# Substitutions in an antibody Fv modelled against TonB

The target was the energy transducer TonB from Porphyromonas.

Target sequence: MKKALFLGLGLCLLALPGLSPDAQGQQPSSHLQQEDQKIYEVVDTEPGFPGGMSAMMKYLAENIRYPEAAVKAGKQGRVMVSFVVEADGSISHAKVARGISADLNKEALRVVRAMPKWEPGRHQGKVVRTRYVLPVVYRLK

Starting heavy (HC) and light (LC) chains, each numbered sequentially: VH: EVQLQESGPSLVKPSQTLSLTCSVTGVDISNPTLNWIRKFPGNKFEYMGYIFISKVPFYNPSLKSRISFTRDTSKNQFYLKLNSVTTEDTATYYCAIERLRIWGAGTTVTVSS VL: DVVMTQSPVSLPVSLGDQASISCRSSQSLSNGFGNNYLHWFLQKPGQSPKLLIYKASNRLSGVPDRFSGSGSGTDFTFKISRVEAEDLGVYFCFQDQQEPKTFGGGTKLEIK

Backbone model:
């Protein structure tokens, strides 16, 4: 009974063994996607904001918007934002690695996502996707 | 191998415009930040500014009314224009990329009558 | 502008000596998160500058381990543990923490 149902749906098994690991093609495609999307943590040349750290500090000073609710609540500090600098310099996968509050976290993500393209990281002569962690500083005057 | 080479006049008269070219081989200038730096007599460097393809150029405030950068990606060249020069603009001019890891050989410009 | 003050201006040495160069900035070069955006260049006679040390203490690939950098905030030091003839030239500190980026005045390393 099970084997006859497998033979009746067995053509589907060859087409749909995606839950089976590596031996059936569907799981290897998930594994291959991870390899094709490799994100480097350590590289020969780090990715960089165009113009360097001084340019990034200027960008943050000019573009950070302190949420009104956070000002009223006296919230300040550093939101650590993790993101990927893609091979084309675009920013992707931005998320809060260490937050302060929902409103500061949301603002930190906004300012990072609004950045211009970065200079991508390089490893062994090749442009690579690289993870970067940026502290976004919120300080009350 | 990535190479940068500055070219332009070695002598410019006061009040004229200095125009320099940085020619790049081995990498497409569309990707990196493109920098200009000069070295005065007496070992004093000045960072003049940068250009990046998707961003408005940065110019050192000491120069911003006189200086402009442009580029031509089809020729893989980028350019410095400095207006109204004086003898104080006498320097060796360098282009650089890769966060100042790769420099041209430099070109010396004298401003004098 | 951030003023970068190097000392000494000239550093005569014998080959094999240790050498130490100071760079002081008028403002902190720390980003507040463990990085100091102070860099060291060498310019040999007739050559363009070469980056040796970035972010205060990181040697660029291919730079010999006799070169080192240290310091934080406003005070930085560049050291050569054993000077070789190829190390002679002018050393510059450079800050990229605050616009405009600025250089120190240079230290000439020369043979006695």
């Amino acid at each position: 009974m099970k084997k006859a149902l497998f033979l009746g749906l067995g053509l589907c098994l060859l087409a749909l063994p995606g839950l089976s690991p590596d031996a059936q093609g569907q799981q290897p495609s998930s594994h291959l996607q991870q390899e094709d999307q490799k994100i480097y943590e350590v590289v020969d040349t780090e990715p960089g904001f165009p113009g360097g750290m001084s340019a990034m500090m200027k960008y943050l000073a000019e573009n950070i918007r302190y949420p009104e609710a956070a000002v009223k609540a006296g919230k300040q500090g550093r939101v650590m934002v993790s993101f990927v600098v893609e091979a084309d310099g675009s920013i992707s996968h931005a998320k809060v690695a260490r937050g302060i509050s929902a409103d500061l976290n949301k603002e930190a993500l906004r300012v990072v996502r609004a950045m211009p393209k970065w200079e991508p990281g390089r490893h062994q002569g090749k442009v690579v996707r690289t993870r970067y962690v940026l502290p976004v500083v919120y300080r009350l005057k | 191998e990535v190479q940068l080479q500055e070219s332009g006049p070695s002598l410019v008269k006061p009040s004229q415009t200095l125009s320099l070219t940085c020619s790049v081989t081995g990498v497409d200038i569309s990707n990196p930040t493109l920098n200009w730096i000069r070295k005065f007599p007496g070992n004093k460097f000045e960072y003049m500014g940068y250009i990046f393809i998707s961003k408005v150029p940065f110019y050192n405030p000491s120069l911003k009314s006189r200086i402009s950068f442009t580029r031509d990606t089809s020729k893989n060249q980028f350019y410095l224009k400095l207006n109204s020069v004086t003898t104080e603009d006498t320097a060796t001019y360098y282009c650089a990329i890769e966060r100042l890891r790769i420099w041209g050989a430099g070109t010396t410009v004298t401003v004098s009558s | 502008d951030v003023v970068m003050t190097q000392s000494p201006v000239s550093l005569p040495v014998s080959l094999g000596d240790q050498a130490s160069i100071s760079c002081r900035s008028s403002q902190s070069l720390s980003n507040g998160f463990g990085n100091n955006y102070l860099h060291w260049f060498l310019q040999k006679p007739g050559q363009s500058p070469k980056l040796l040390i970035y972010k205060a203490s990181n040697r660029l690939s291919g730079v010999p381990d006799r070169f080192s950098g240290s310091g934080s905030g406003t005070d930085f030091t560049f050291k050569i543990s054993r000077v070789e003839a190829e190390d002679l030239g002018v050393y510059f500190c450079f800050q990229d923490q605050q616009e405009p980026k600025t250089f120190g005045g240079g230290t000439k390393l020369e043979i006695k």

All structures and binding effects here were computed predictions, not measurements.

## 1. LC Asn31 and Gly32

Changing LC asparagine 31 to serine and glycine 32 to phenylalanine was predicted to strengthen binding. Gly32 had offered a backbone hydrogen bond to TonB Arg78, whereas Phe32 settled against the target's Met53, Met57, Leu134 and Pro135. Ser31 only grazed the methionines. Covering this hydrophobic patch probably drove the gain, though neither substitution was tried alone. Both were kept.

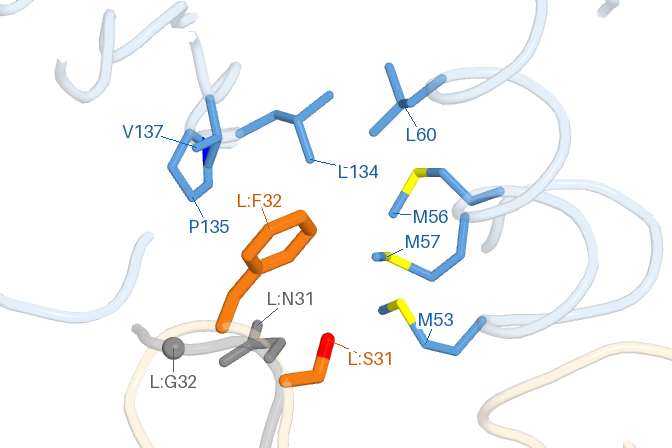
LC Asn31 to serine and Gly32 to phenylalanine near TonB Met53, Met57 and Pro135, with old side chains gray, new ones orange and target residues blue. Throughout, dashed lines are the polar contacts of just the one model drawn; the description keeps to bonds found in a majority of the models.

## 2. LC Glu99

LC glutamate 99 to leucine left predicted affinity about the same. Leucine gave up a salt bridge to TonB Lys58 but lay against Ser54, Ala55 and Lys58 on the target's helix, perhaps an even trade. Glutamate stayed.

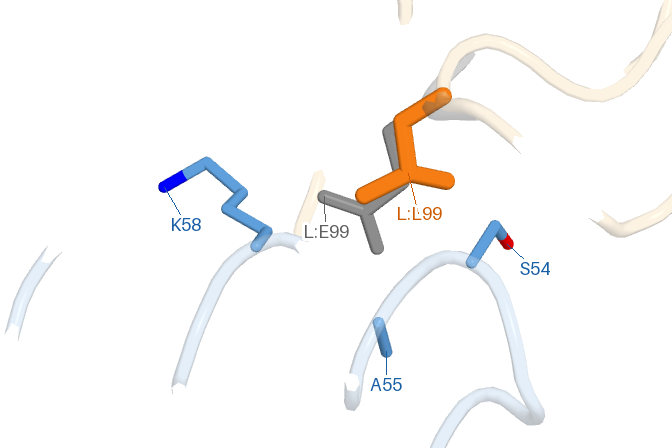
LC Glu99 to leucine beside TonB Ser54, Ala55 and Lys58.

## 3. HC Thr33 and Ser54, LC Phe33

With HC threonine 33 to histidine, HC serine 54 to valine and LC phenylalanine 33 to tryptophan, predicted affinity fell sharply. No reliable pose emerged. HC Thr33 had hydrogen-bonded to TonB Glu119, HC Ser54 had touched Lys117, and LC Phe33 had rested on Met80 and Pro135. Any of the bulkier replacements might have crowded its site.

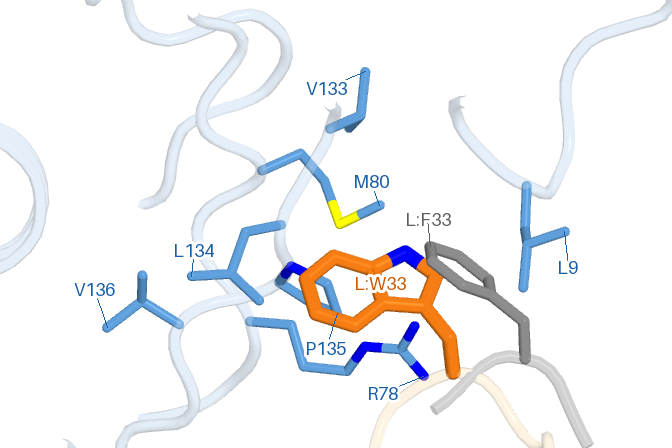
LC Phe33 to tryptophan, overlaid on the earlier pose near TonB Met80 and Pro135.

## 4. HC Thr33 and Ser54

HC threonine 33 to isoleucine and serine 54 to asparagine made binding far less likely, by the model. The complex could not be placed with confidence. Isoleucine branches like threonine but lacks its hydroxyl, so losing the side-chain bond to TonB Glu119 was a plausible cause, though Asn54 may have contributed.

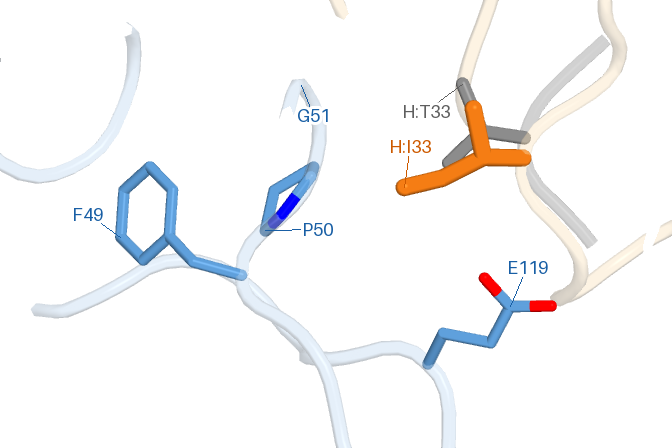
HC Thr33 to isoleucine near TonB Gly51 and Glu119.

## 5. LC Tyr54, Gln97 and Lys101

Three LC substitutions, tyrosine 54 to asparagine, glutamine 97 to valine and lysine 101 to glutamate, were expected to hurt badly. The pose became uncertain. Tyr54 and Gln97 had made little or no target contact, but Lys101 had hydrogen-bonded to TonB Ser54 and the Gly51 backbone. Glutamate cannot donate such bonds, making it the main suspect.

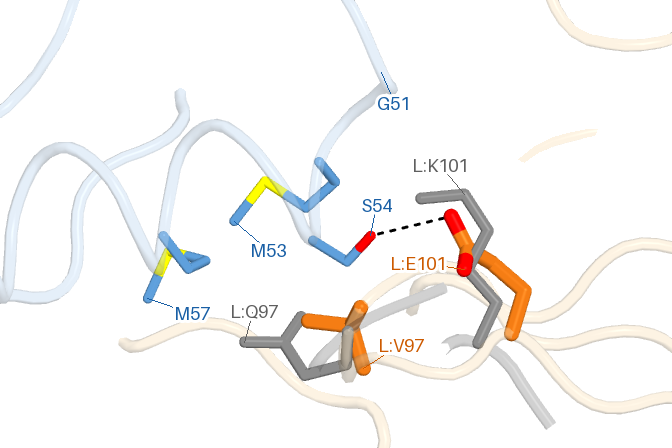
LC Gln97 to valine and Lys101 to glutamate near TonB Gly51, Ser54 and Met57.

## 6. HC Glu98

HC glutamate 98 to glutamine was predicted to weaken binding greatly. Glu98 had no stable target contact in the best design so far, although it had formed a salt bridge with TonB Arg122 at the start. Gln98 merely brushed that arginine, and packing loosened at HC Tyr50, LC Phe32 and LC Glu99. The negative charge may have mattered, but the local contacts did not explain so large a drop.

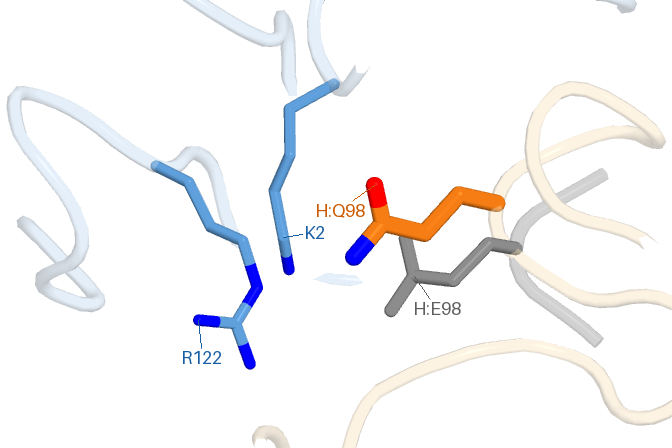
HC Glu98 to glutamine near TonB Arg122.

## 7. LC Asn35 and Lys101

Predicted affinity plunged with LC asparagine 35 to valine and lysine 101 to threonine. The model found no convincing arrangement. Asn35 had not held the target directly, while threonine was probably too short to reproduce lysine's bonds to TonB Gly51 and Ser54.

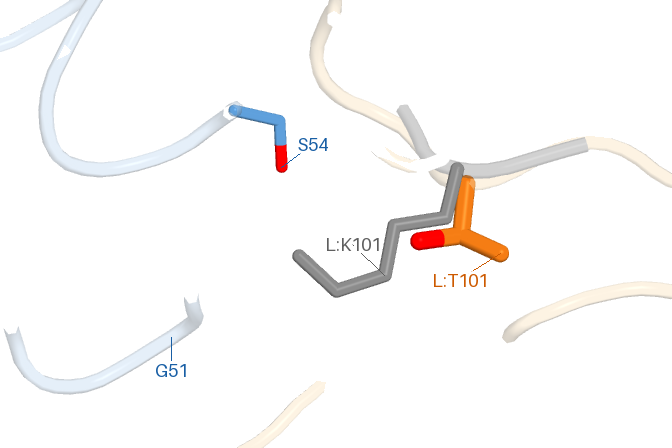
LC Lys101 to threonine, overlaid on the earlier pose near TonB Gly51 and Ser54.

## 8. LC Phe33

After LC phenylalanine 33 to tyrosine, the modelled interface deteriorated severely. The ring left TonB Met80 and Pro135 for Val137, and neighboring LC Phe32 lost Met53 and Leu134. The added hydroxyl seemingly suited this nonpolar surface poorly, unsettling both rings.

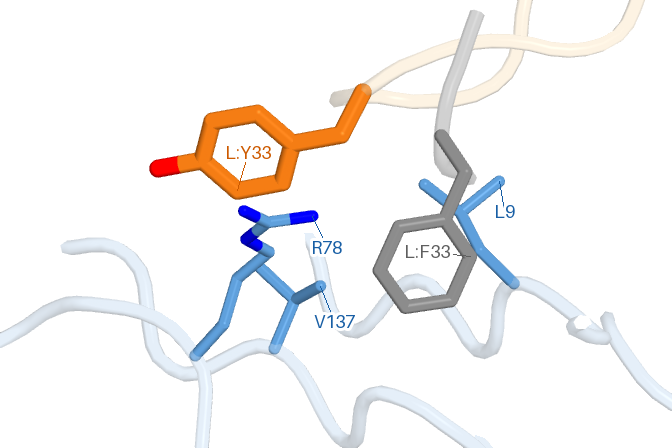
LC Phe33 to tyrosine near TonB Arg78 and Val137, with the old binder overlaid on the new pose.

## 9. HC Thr33, LC Glu99

Pairing HC threonine 33 to arginine with LC glutamate 99 to asparagine made binding much less likely, by the model. No dependable pose remained. Arginine could in principle pair with TonB Glu119, but may have been too long for threonine's place. Asn99 also removed the charge that had met TonB Lys58, although leucine had done so harmlessly, pointing suspicion toward Arg33.

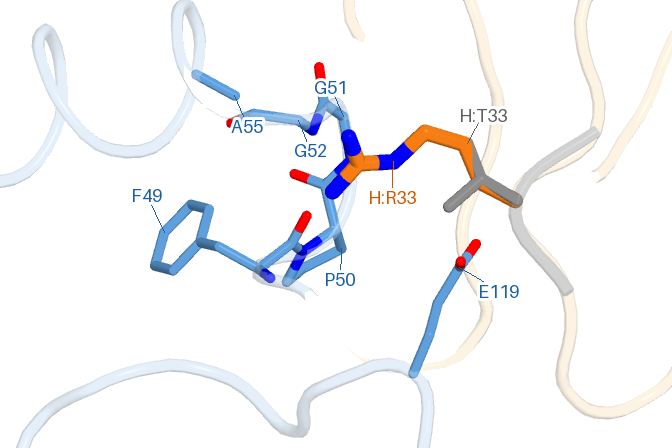
HC Thr33 to arginine, overlaid on the earlier pose near TonB Gly51 and Glu119.

## 10. HC Arg99, LC Ser31 and Tyr54

HC arginine 99 to lysine, LC serine 31 to histidine and LC tyrosine 54 to leucine together lowered predicted affinity. Like the arginine, Lys99 only skimmed TonB Glu46 and Glu119. His31 lost serine's faint contact with the target methionines, and LC position 54 still had no lasting partner. These small differences revealed no clear cause.

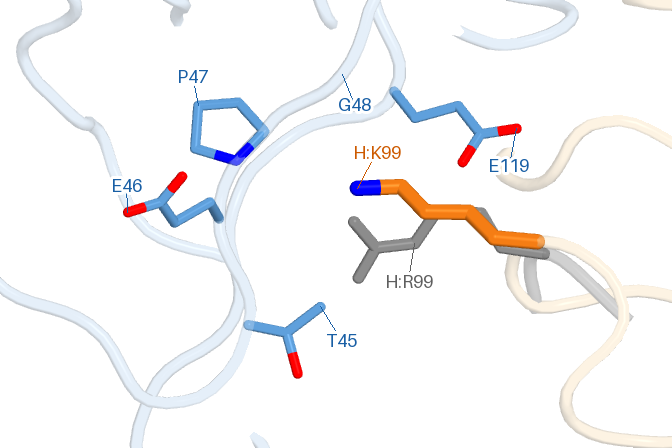
HC Arg99 to lysine near TonB Glu46 and Glu119.

## 11. LC Phe33, Lys55 and Glu99

Changing LC phenylalanine 33 to leucine, lysine 55 to arginine and glutamate 99 to phenylalanine was expected to hurt substantially. The binder's placement became unreliable. Leucine may have covered TonB Met80 and Pro135 less well than a flat ring, or Phe99 may have crowded the helix. Lys55 had scarcely reached the target's Glu46.

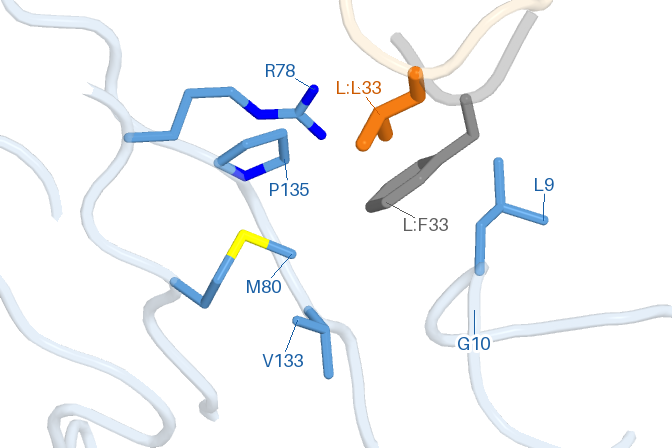
LC Phe33 to leucine, overlaid on the earlier pose near TonB Met80 and Pro135.

## 12. HC Tyr50, LC Tyr37

The modelled interface deteriorated drastically with HC tyrosine 50 to tryptophan and LC tyrosine 37 to aspartate. No trustworthy pose survived. HC Tyr50 had fitted against TonB Pro50, Gly51 and Ala55, possibly leaving no room for tryptophan. Aspartate put a charge where LC Tyr37 had covered the target's nonpolar Met53.

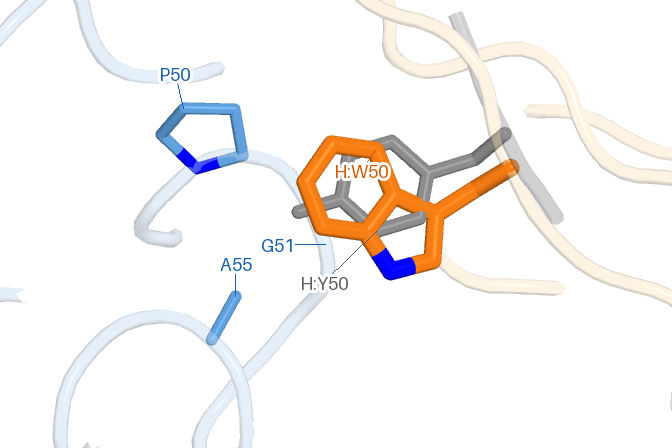
HC Tyr50 to tryptophan beside TonB Pro50, Gly51 and Ala55.

## 13. HC Pro32

HC proline 32 to lysine raised predicted affinity. Proline had lightly touched TonB Glu119, while lysine sat near Arg122, normally an unfavorable meeting of like charges. Elsewhere, HC Phe58 gained contact with TonB Lys58, and HC Lys55 and LC Asp96 lost some packing. The contacts offered no clear explanation, though removing proline may have relaxed the loop. Lys32 was carried forward.

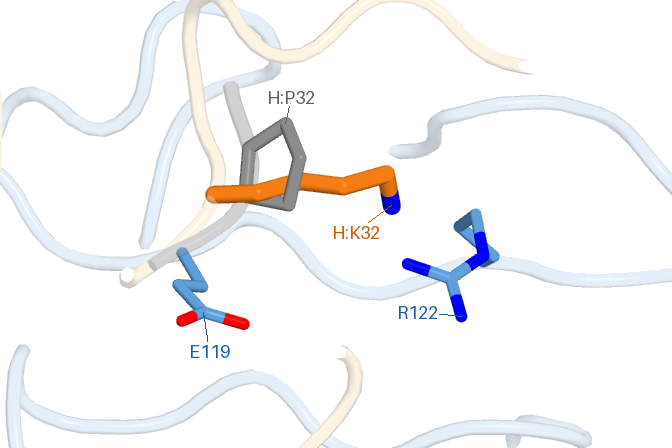
HC Pro32 to lysine near TonB Glu119 and Arg122.

## 14. LC Asp96 and Lys101

LC aspartate 96 to alanine and lysine 101 to histidine were predicted to weaken binding markedly. Ala96 lacked aspartate's backbone hydrogen bond with TonB Ser54, and His101 still bonded to that serine but no longer to Gly51. The pose shifted, and LC Phe32 lost the target's Leu134. The original pair probably anchored the start of the helix.

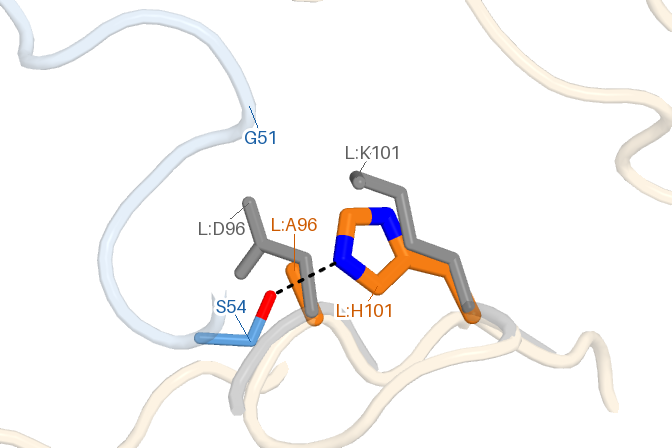
LC Asp96 to alanine and Lys101 to histidine near TonB Gly51 and Ser54, with the old binder overlaid on the new pose.

## 15. HC Ile53, LC Gln97 and Glu99

With HC isoleucine 53 to threonine, LC glutamine 97 to leucine and LC glutamate 99 to leucine, the modelled interface improved. Leu97 packed against TonB Met57, which glutamine had only grazed. Leu99 gave up glutamate's hydrogen bonds but stayed against the helix, and Thr53 lost a faint contact with the target's Lys117. Since Leu99 alone had been neutral earlier, Leu97 was a plausible but unproven source of the gain. All three were kept.

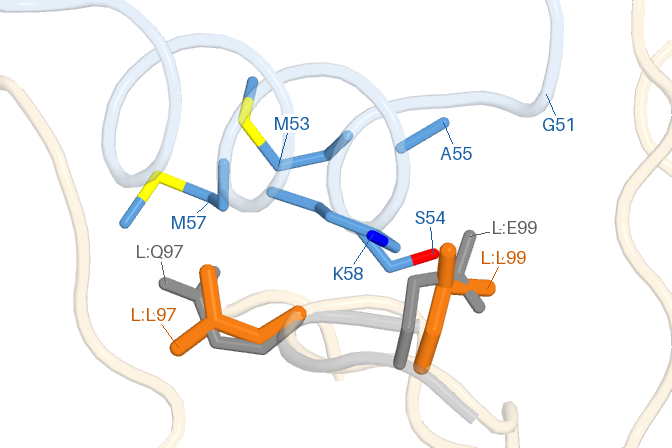
LC Gln97 and Glu99 to leucine beside TonB Ser54, Met57 and Lys58.

## 16. HC Phe58, Glu98 and Arg101

Three HC substitutions, phenylalanine 58 to tyrosine, glutamate 98 to glutamine and arginine 101 to glutamate, sent predicted affinity steeply down. Glu98's salt bridge to TonB Arg122, present in the best design so far, disappeared. The pose moved, and HC Phe52 left the target's Lys117. HC positions 58 and 101 had no persistent target contact before or after, so the lost bridge was the likeliest cause, consistent with candidate 6.

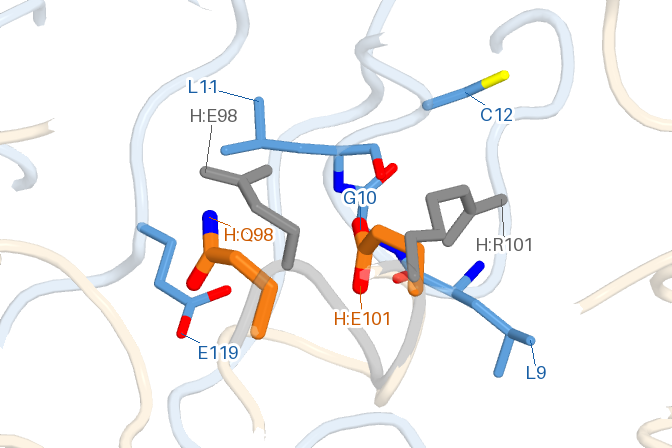
HC Glu98 to glutamine and Arg101 to glutamate with TonB Glu119 drawn, and the old binder overlaid on the new pose.

## What the predictions favored

Candidate 15 was the best overall, predicted to bind far better than the start. It carried HC Lys32 and Thr53, and LC Ser31, Phe32, Leu97 and Leu99.

Final sequences: VH: EVQLQESGPSLVKPSQTLSLTCSVTGVDISNKTLNWIRKFPGNKFEYMGYIFTSKVPFYNPSLKSRISFTRDTSKNQFYLKLNSVTTEDTATYYCAIERLRIWGAGTTVTVSS VL: DVVMTQSPVSLPVSLGDQASISCRSSQSLSSFFGNNYLHWFLQKPGQSPKLLIYKASNRLSGVPDRFSGSGSGTDFTFKISRVEAEDLGVYFCFQDLQLPKTFGGGTKLEIK

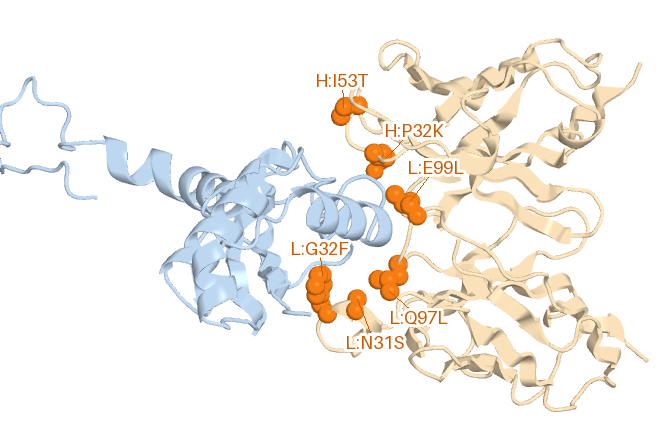
The final complex, with TonB pale blue, the binder pale orange and side chains differing from the start as orange spheres.

The predictions favored nonpolar cover over TonB's Met53, Met57, Met80 and Pro135, supplied by phenylalanines at LC 32 and 33, tyrosine at LC 37 and leucine at LC 97. LC 99 accepted glutamate or leucine. HC Tyr50 and Phe52 provided aromatic packing around the target's Pro50.

The favored polar partners were a small hydroxyl side chain at HC 33 for TonB Glu119, an acid at HC 98 for Arg122, and LC Asp96 with a long donor at LC 101 for the Gly51 to Ser54 stretch.

The clearest substitutions to avoid, each tested alone, were tyrosine at LC 33 and glutamine at HC 98. Replacing HC Thr33, HC Tyr50, LC Tyr37, LC Asp96 or LC Lys101 also looked risky in the model, though that evidence came only from combined substitutions.